The binder covers a patch of strands, loops and a short helix on a DUF2190 domain-containing protein from Actinomycetes, a surface that mixes hydrophobic side chains, charges and exposed backbone.

The target sequence: MSNPTFSLGELTRKAGKPVEKFRLVKETEGKIEHAGAEDFPFGVITEAAAPQTGPEDNVLAHGLPEIVRVGTTQRVVNIATDDVITAGAVVYAAADGKVSDQGSIKVGIADRAVKNGLVRVHLFHPSIFAPTAGSPAPTPAEN

The starting design, a two-helix minibinder of 68 residues: SSDDDEEVEEKKKTLYRMAVNFIATILEALEANPGGSEEILKLIMEEIQRFAEIMIELWEEILEEENS

A model of the two together, with the target as the first chain:
Amino acid sequence: MSNPTFSLGELTRKAGKPVEKFRLVKETEGKIEHAGAEDFPFGVITEAAAPQTGPEDNVLAHGLPEIVRVGTTQRVVNIATDDVITAGAVVYAAADGKVSDQGSIKVGIADRAVKNGLVRVHLFHPSIFAPTAGSPAPTPAEN
Amino acid sequence: SSDDDEEVEEKKKTLYRMAVNFIATILEALEANPGGSEEILKLIMEEIQRFAEIMIELWEEILEEENS
Repeated sequence: MSNPTFSLGELTRKAGKPVEKFRLVKETEGKIEHAGAEDFPFGVITEAAAPQTGPEDNVLAHGLPEIVRVGTTQRVVNIATDDVITAGAVVYAAADGKVSDQGSIKVGIADRAVKNGLVRVHLFHPSIFAPTAGSPAPTPAEN
Repeated sequence: SSDDDEEVEEKKKTLYRMAVNFIATILEALEANPGGSEEILKLIMEEIQRFAEIMIELWEEILEEENS
């Protein structure tokens, strides 16, 4: 077991799908994609990335890197939103790696109001809200 | 002007709102981890330190605007 690098609190990951900058991400089998509203995020990205080859499509010849740094510790970061968010409000996970002022999974507190579709968020460490040991496992389907 | 006074008051309300919401959030995190691993408690303490730094930045902005 290794400790995370906490001087910057960033890890590197390959994109499993195209991801945009300023989005919350989840990790699926070691790769990242945008987090949804019901996901506890793995972290946040500030640069775009895409897989080198997609299953259906060459993602783009735009020169996007496949590897991106993911901020996994507490930080102040801009995150995309479709909503109007008041400074000081609790910020929740939303669809497509965005955030909202309504939801079920708290991710941070806005320290400024929304500007140009971005909200500046004091992002909590993702692990402080992650389920701990003792959560019941879902029963497998009979098939 | 009255617009500047409203902006300063709005920043003070933001500071209060952030503090109230942060405290509530920390209480939720503690309640969700009643056995409290040493790692989780350290993360919560670091969160408190980081939040305090943000609050100080906002406070300094307010002081600068009041003194301008």

All structures and outcomes here come from computational prediction rather than measurement. Each step edits the reference, meaning the best design so far, and is compared with it.

The first step is R17N. On the binder's first helix, R17 hydrogen-bonds to the backbone of target A87 and rests against G88. True or false: the variant and the reference bind about equally? False; predicted binding is worse. The variant has no reliable placement on the target, perhaps because asparagine cannot reach that backbone.

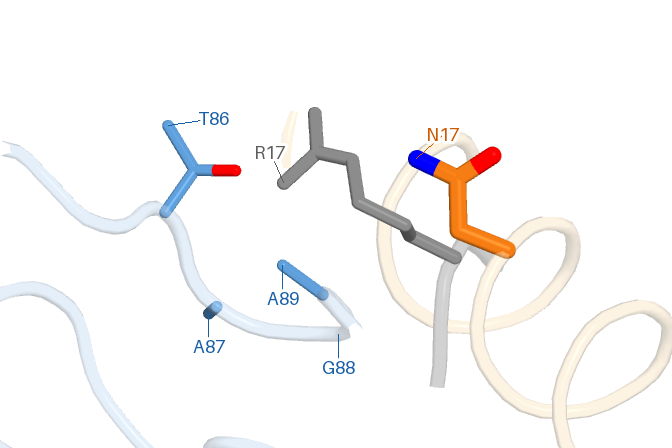
R17N beside target A87 and G88, with the old side chain gray, the new one orange and target residues blue. Dashes in these pictures mark polar contacts in a single prediction; the text goes by what most predictions agree on, which may be fewer bonds.

On the second helix, binder R50 lies against target Q74 and H122. What happens to binding with R50Y? It is predicted to stay level, so the reference stands. Tyrosine keeps target Q74 and swaps H122 for R75, apparently an even trade.

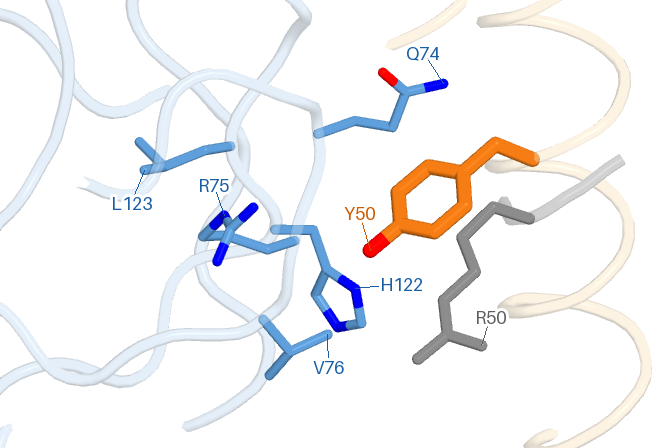
R50Y with target Q74, R75 and H122.

Binder E47 hydrogen-bonds to target H122 and the H125 backbone, and touches F124. Would E47A be a step backward? Yes, modelled binding worsens. No dependable complex emerges, plausibly because alanine's methyl group cannot accept those hydrogen bonds.

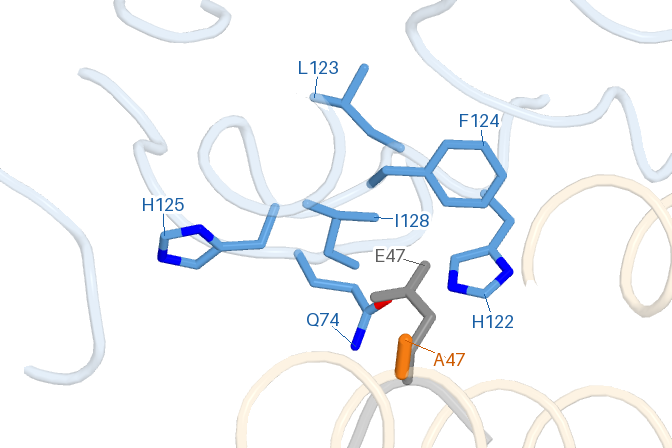
E47A with target H122, F124 and H125.

Binder T25 sits against target F124 and F129. Which direction does predicted binding move with T25V? Nowhere, and the edit is set aside. Valine is about the size of threonine and meets the same rings, suggesting that the hydroxyl matters little.

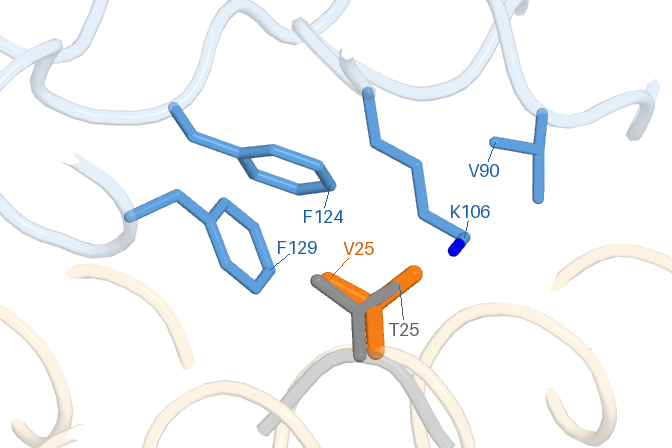
T25V with target F124 and F129.

E28N replaces a first-helix glutamate that forms a salt bridge with target K106. Is it true that variant and reference bind about equally? No, the variant is predicted to bind worse. Its placement is uncertain, probably because the shorter, neutral asparagine gives up the charge pairing.

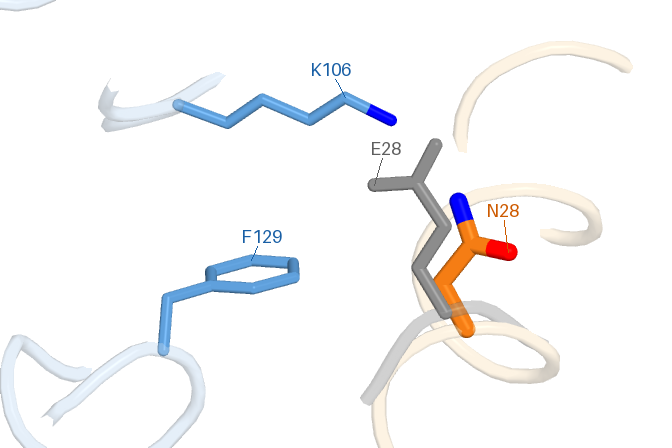
E28N with target K106 and F129.

Back at binder R50, which touches target Q74 and H122, what happens with R50L? Predicted binding improves, and this becomes the reference. Leucine keeps both neighbors and adds target R75, while binder R17 picks up target T86 and binder E47 picks up target I128. A compact, branched side chain may fit here better than arginine or tyrosine.

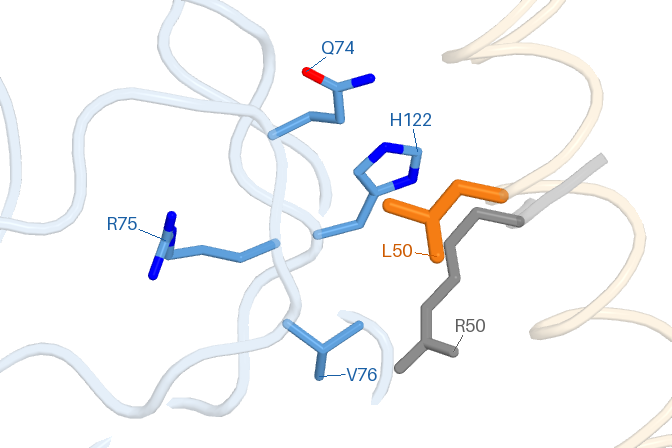
R50L with target Q74, R75 and H122.

Binder E47 now touches target Q74, F124 and I128, alongside its hydrogen bonds to H122 and the H125 backbone. Would E47D set the binder back? No, it is a predicted step forward and is kept. Aspartate lets go of target I128 but retains the rest, and binder M18 gains contact with target G88. The shorter acid may hold the same hydrogen bonds with less flexibility to lose.

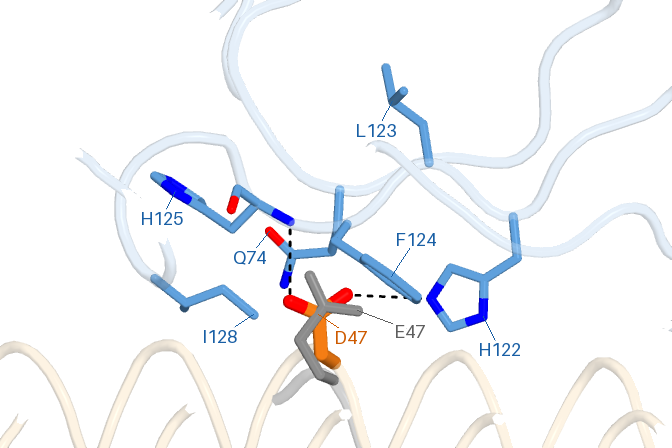
E47D with target Q74, H122, F124 and H125.

Binder N21 hydrogen-bonds to the backbone of target G88 and nestles against V90 and I109. Which way does binding move with N21V? Sharply downward in the prediction, with no convincing bound arrangement. Valine might suit the hydrophobic neighbors, but its side chain cannot make the hydrogen bond, which is the likely cost.

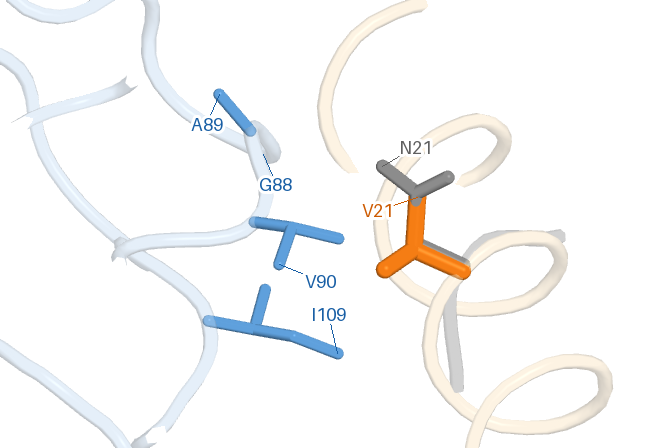
N21V laid onto the earlier design's pose, near target G88, V90 and I109.

T14W changes a first-helix threonine that touches target A87. True or false: binding stays about the same? False; it is predicted to be far worse. The variant cannot be placed with confidence, and tryptophan may simply be too bulky for this spot beside a target loop.

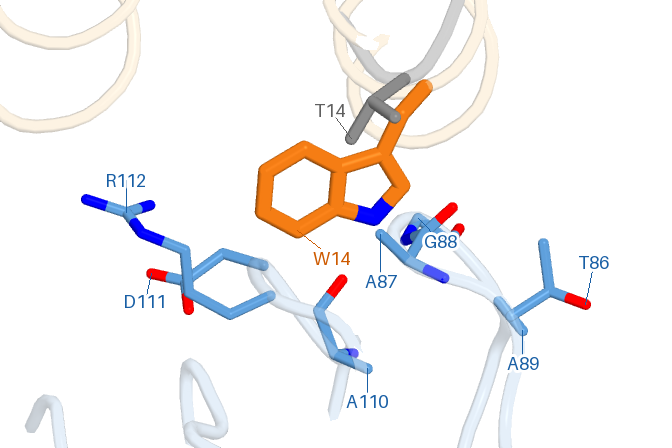
T14W laid onto the earlier design's pose, near target A87, G88 and D111.

Binder I54 meets target V76, D111 and H122. What does I54V do to binding? Computed binding holds roughly steady, and the reference stays. Valine touches only target D111, and binder F22 loses target H122, so a little packing here seems dispensable.

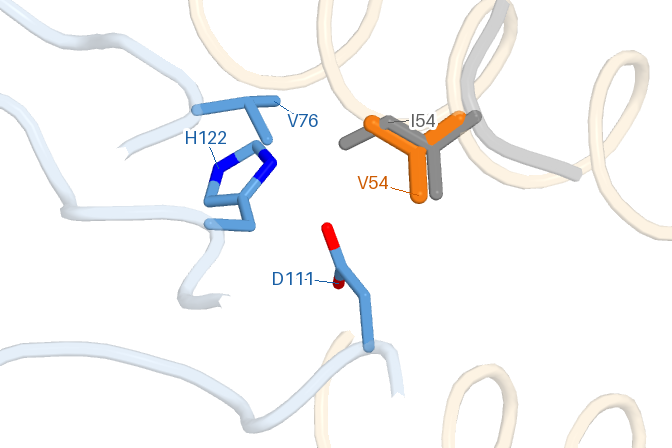
I54V with target V76, D111 and H122.

A turn further along, binder L58 just grazes target R112. Would L58F be a step backward? Yes, predicted binding weakens. Phenylalanine does settle against target R112, but binder R17 loses target T86. The larger ring may gain its contact at the expense of the fit elsewhere.

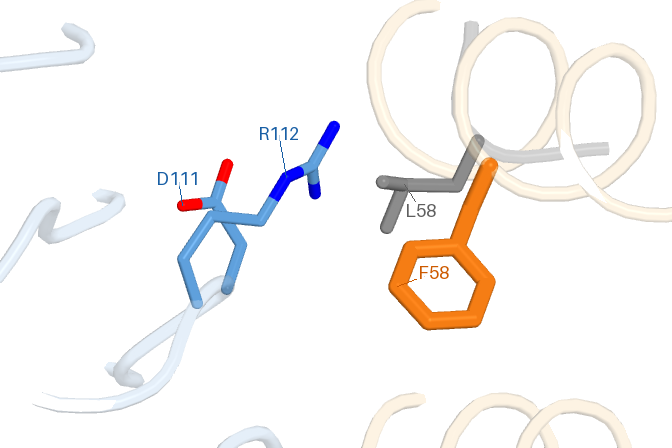
L58F with target D111 and R112.

Binder L50 rests on target Q74, R75 and H122. Where does L50M take modelled binding? Downward. Methionine adds target F6 and V76, yet target H122 loses both its contact with binder F22 and its hydrogen bond to binder D47. Those losses probably outweigh the extra reach.

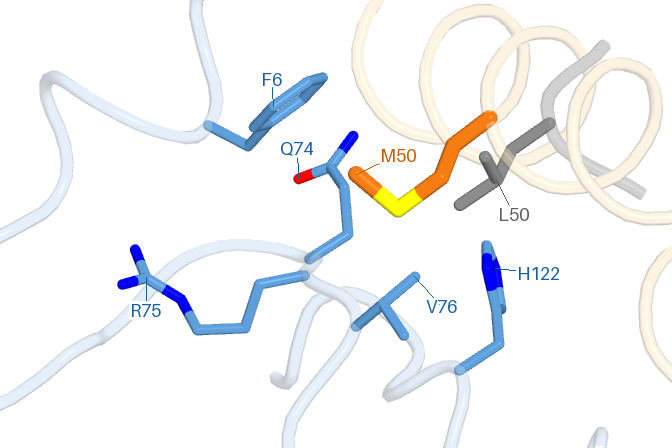
L50M with target F6, Q74, R75, V76 and H122.

E28R reverses the charge of the binder's salt-bridge partner for target K106. Is it true that this binds about as well as the reference? No, predicted binding is far worse, and no trustworthy complex forms. Attraction presumably turns into repulsion, which, together with E28N, argues for an acid here.

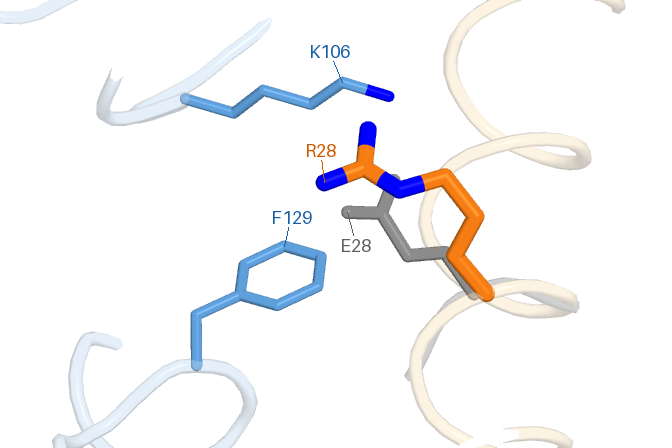
E28R laid onto the earlier design's pose, near target K106 and F129.

On the second helix, binder L43 leans on target H125. What happens with L43I? Predicted binding improves, making this the reference. Isoleucine still touches target H125, while binder E46 loses a hydrogen bond to target Q74. The contacts do not explain the gain.

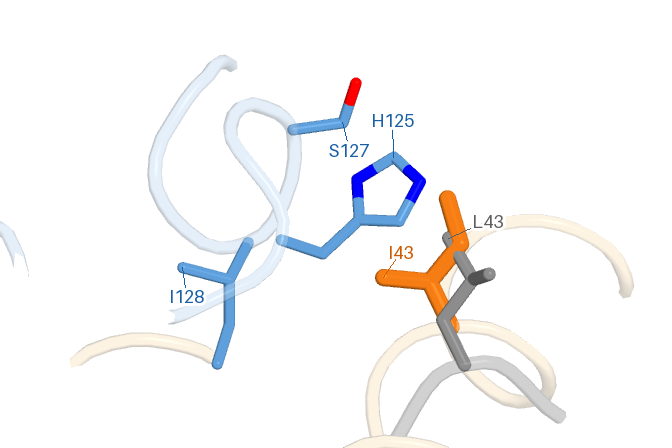
L43I with target H125, S127 and I128.

Binder F51 lies against target H122. Would F51V be a setback? Yes, a large one for predicted binding. Valine still reaches the histidine, but binder F22 no longer does. The ring at position 51 may brace its neighbors between the binder's helices.

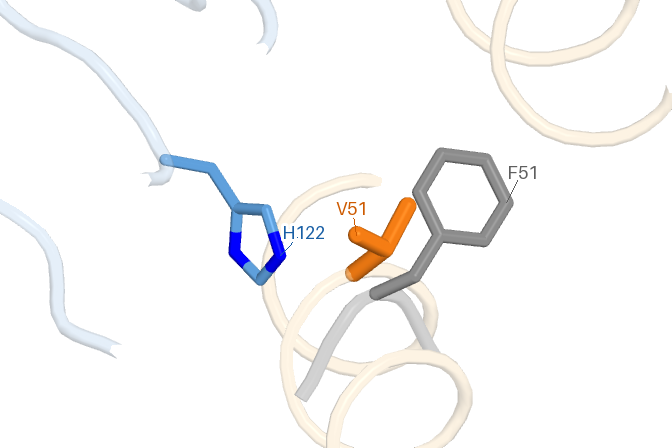
F51V with target H122.

T25I/A29S/A32K changes the first helix in three places. Binder T25 touches target F124 and F129, binder A29 touches target I128 and F129, and binder A32 has no consistent partner. Which direction does predicted binding move? Upward, and all three edits carry forward.

The isoleucine adds target I109. The serine gives up target F129 but hydrogen-bonds to the I128 backbone, and the lysine only brushes target F129, A130 and T132. Elsewhere, binder I44 and L50 gain target I128 and V76, respectively, binder F51 loses target H122, and binder E57 no longer sits near the like charge of target D111. Fuller packing and the new hydrogen bond may both help, but no single edit can take the credit.

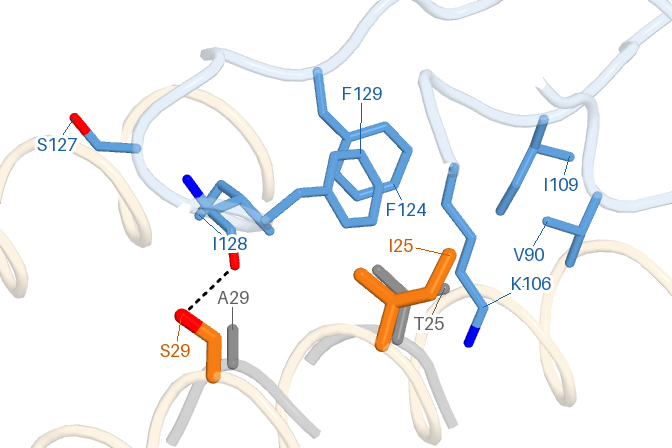
T25I and A29S with target I109, F124, I128 and F129.

G36P falls in the binder's connecting loop, where glycine makes no lasting target contact. True or false: variant and reference bind about equally? False; computed binding is worse. Proline finds no steady partner either, while packing shifts elsewhere: binder I25, D47 and F51 gain contacts, and binder I43 loses target I128. A stiffer loop might alter how the helices sit, though the contacts leave the cause unclear.

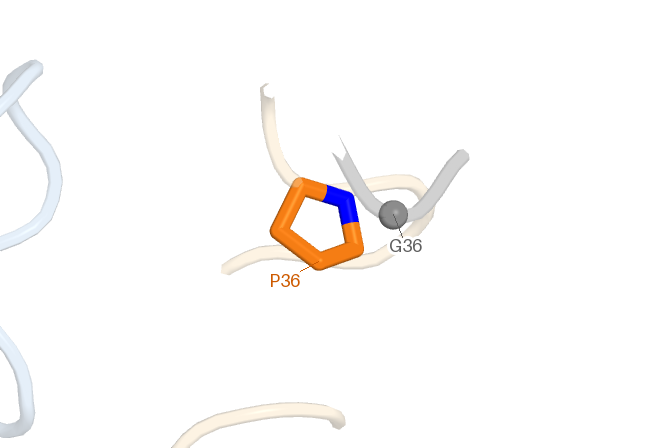
G36P, with no target residue close enough to be drawn.

Binder F22 sits among target I109, H122 and F124. What happens when the binder carries F22L? Predicted binding deteriorates badly. Leucine retains only target F124. Despite some new contacts elsewhere, binder R17 loses target T86, binder L50 loses target V76, and binder E57 loses its salt bridge to target R112. The broad ring seems to fill a space that leucine cannot.

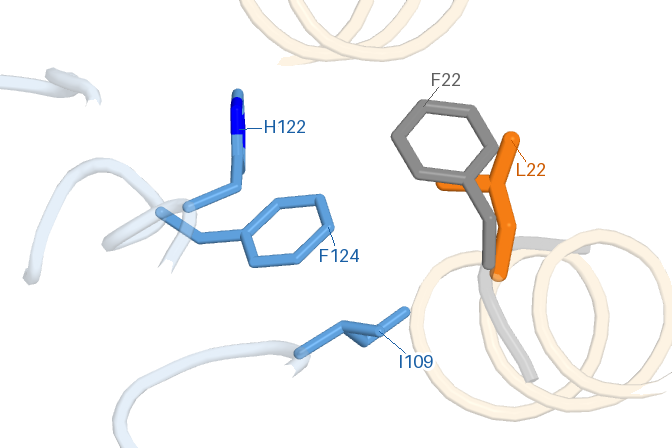
F22L with target I109, H122 and F124.

Binder R17 touches target T86 and G88 and hydrogen-bonds to the A87 backbone. Would R17K be a step backward? Yes, predicted binding falls steeply. Lysine keeps target G88 but hydrogen-bonds to T86 instead of A87, and binder E57 comes near the like-charged target D111. Taken with R17N, this suggests that arginine's reach and hydrogen-bond geometry matter beyond its charge.

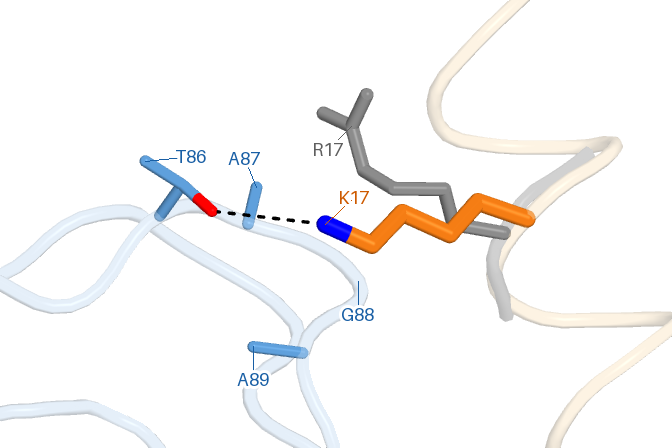
R17K with target T86, A87 and G88.

The best design overall carries T25I/A29S/A32K/L43I/E47D/R50L. It is predicted to bind far better than the start, with a confidently modelled interface.

Its sequence: SSDDDEEVEEKKKTLYRMAVNFIAIILESLEKNPGGSEEILKIIMEDIQLFAEIMIELWEEILEEENS

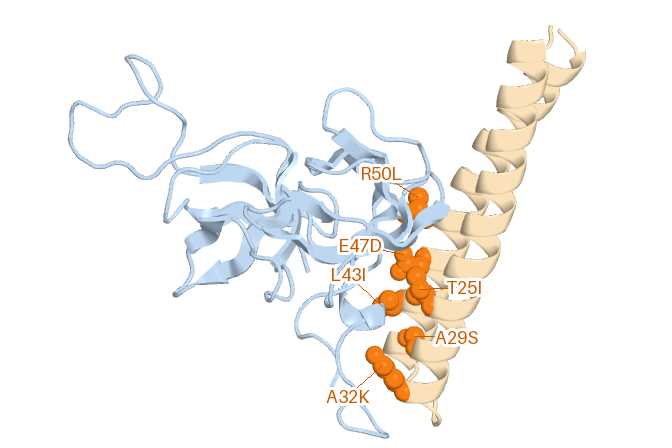
The whole final complex, with the target pale blue, the binder pale orange and side chains that differ from the start as orange spheres.

So what does this target want? On the binder's first helix, the predictions favor specific polar partners: R17 and N21 for the backbone of target A87 and G88, and E28 for target K106. They also favor an aromatic F22 against target I109, H122 and F124, and a modest side chain at binder position 14. Binder I25, S29 and K32 are supported as a group.

On the second helix, they favor a short acid, D47, for target H122 and the H125 backbone. Around it, the binder does best with branched hydrophobic I43 and L50 and an aromatic F51, while position 54 accepts isoleucine or valine.

The predictions argue against removing the hydrogen bonds to the target's backbone, neutralizing or reversing binder E28, shrinking binder F22 or F51, and placing large rings at 14 or 58, methionine at 50 or proline at 36. A side chain that touches more of the target is no guarantee of better predicted binding, so check what each edit does to the rest of the interface.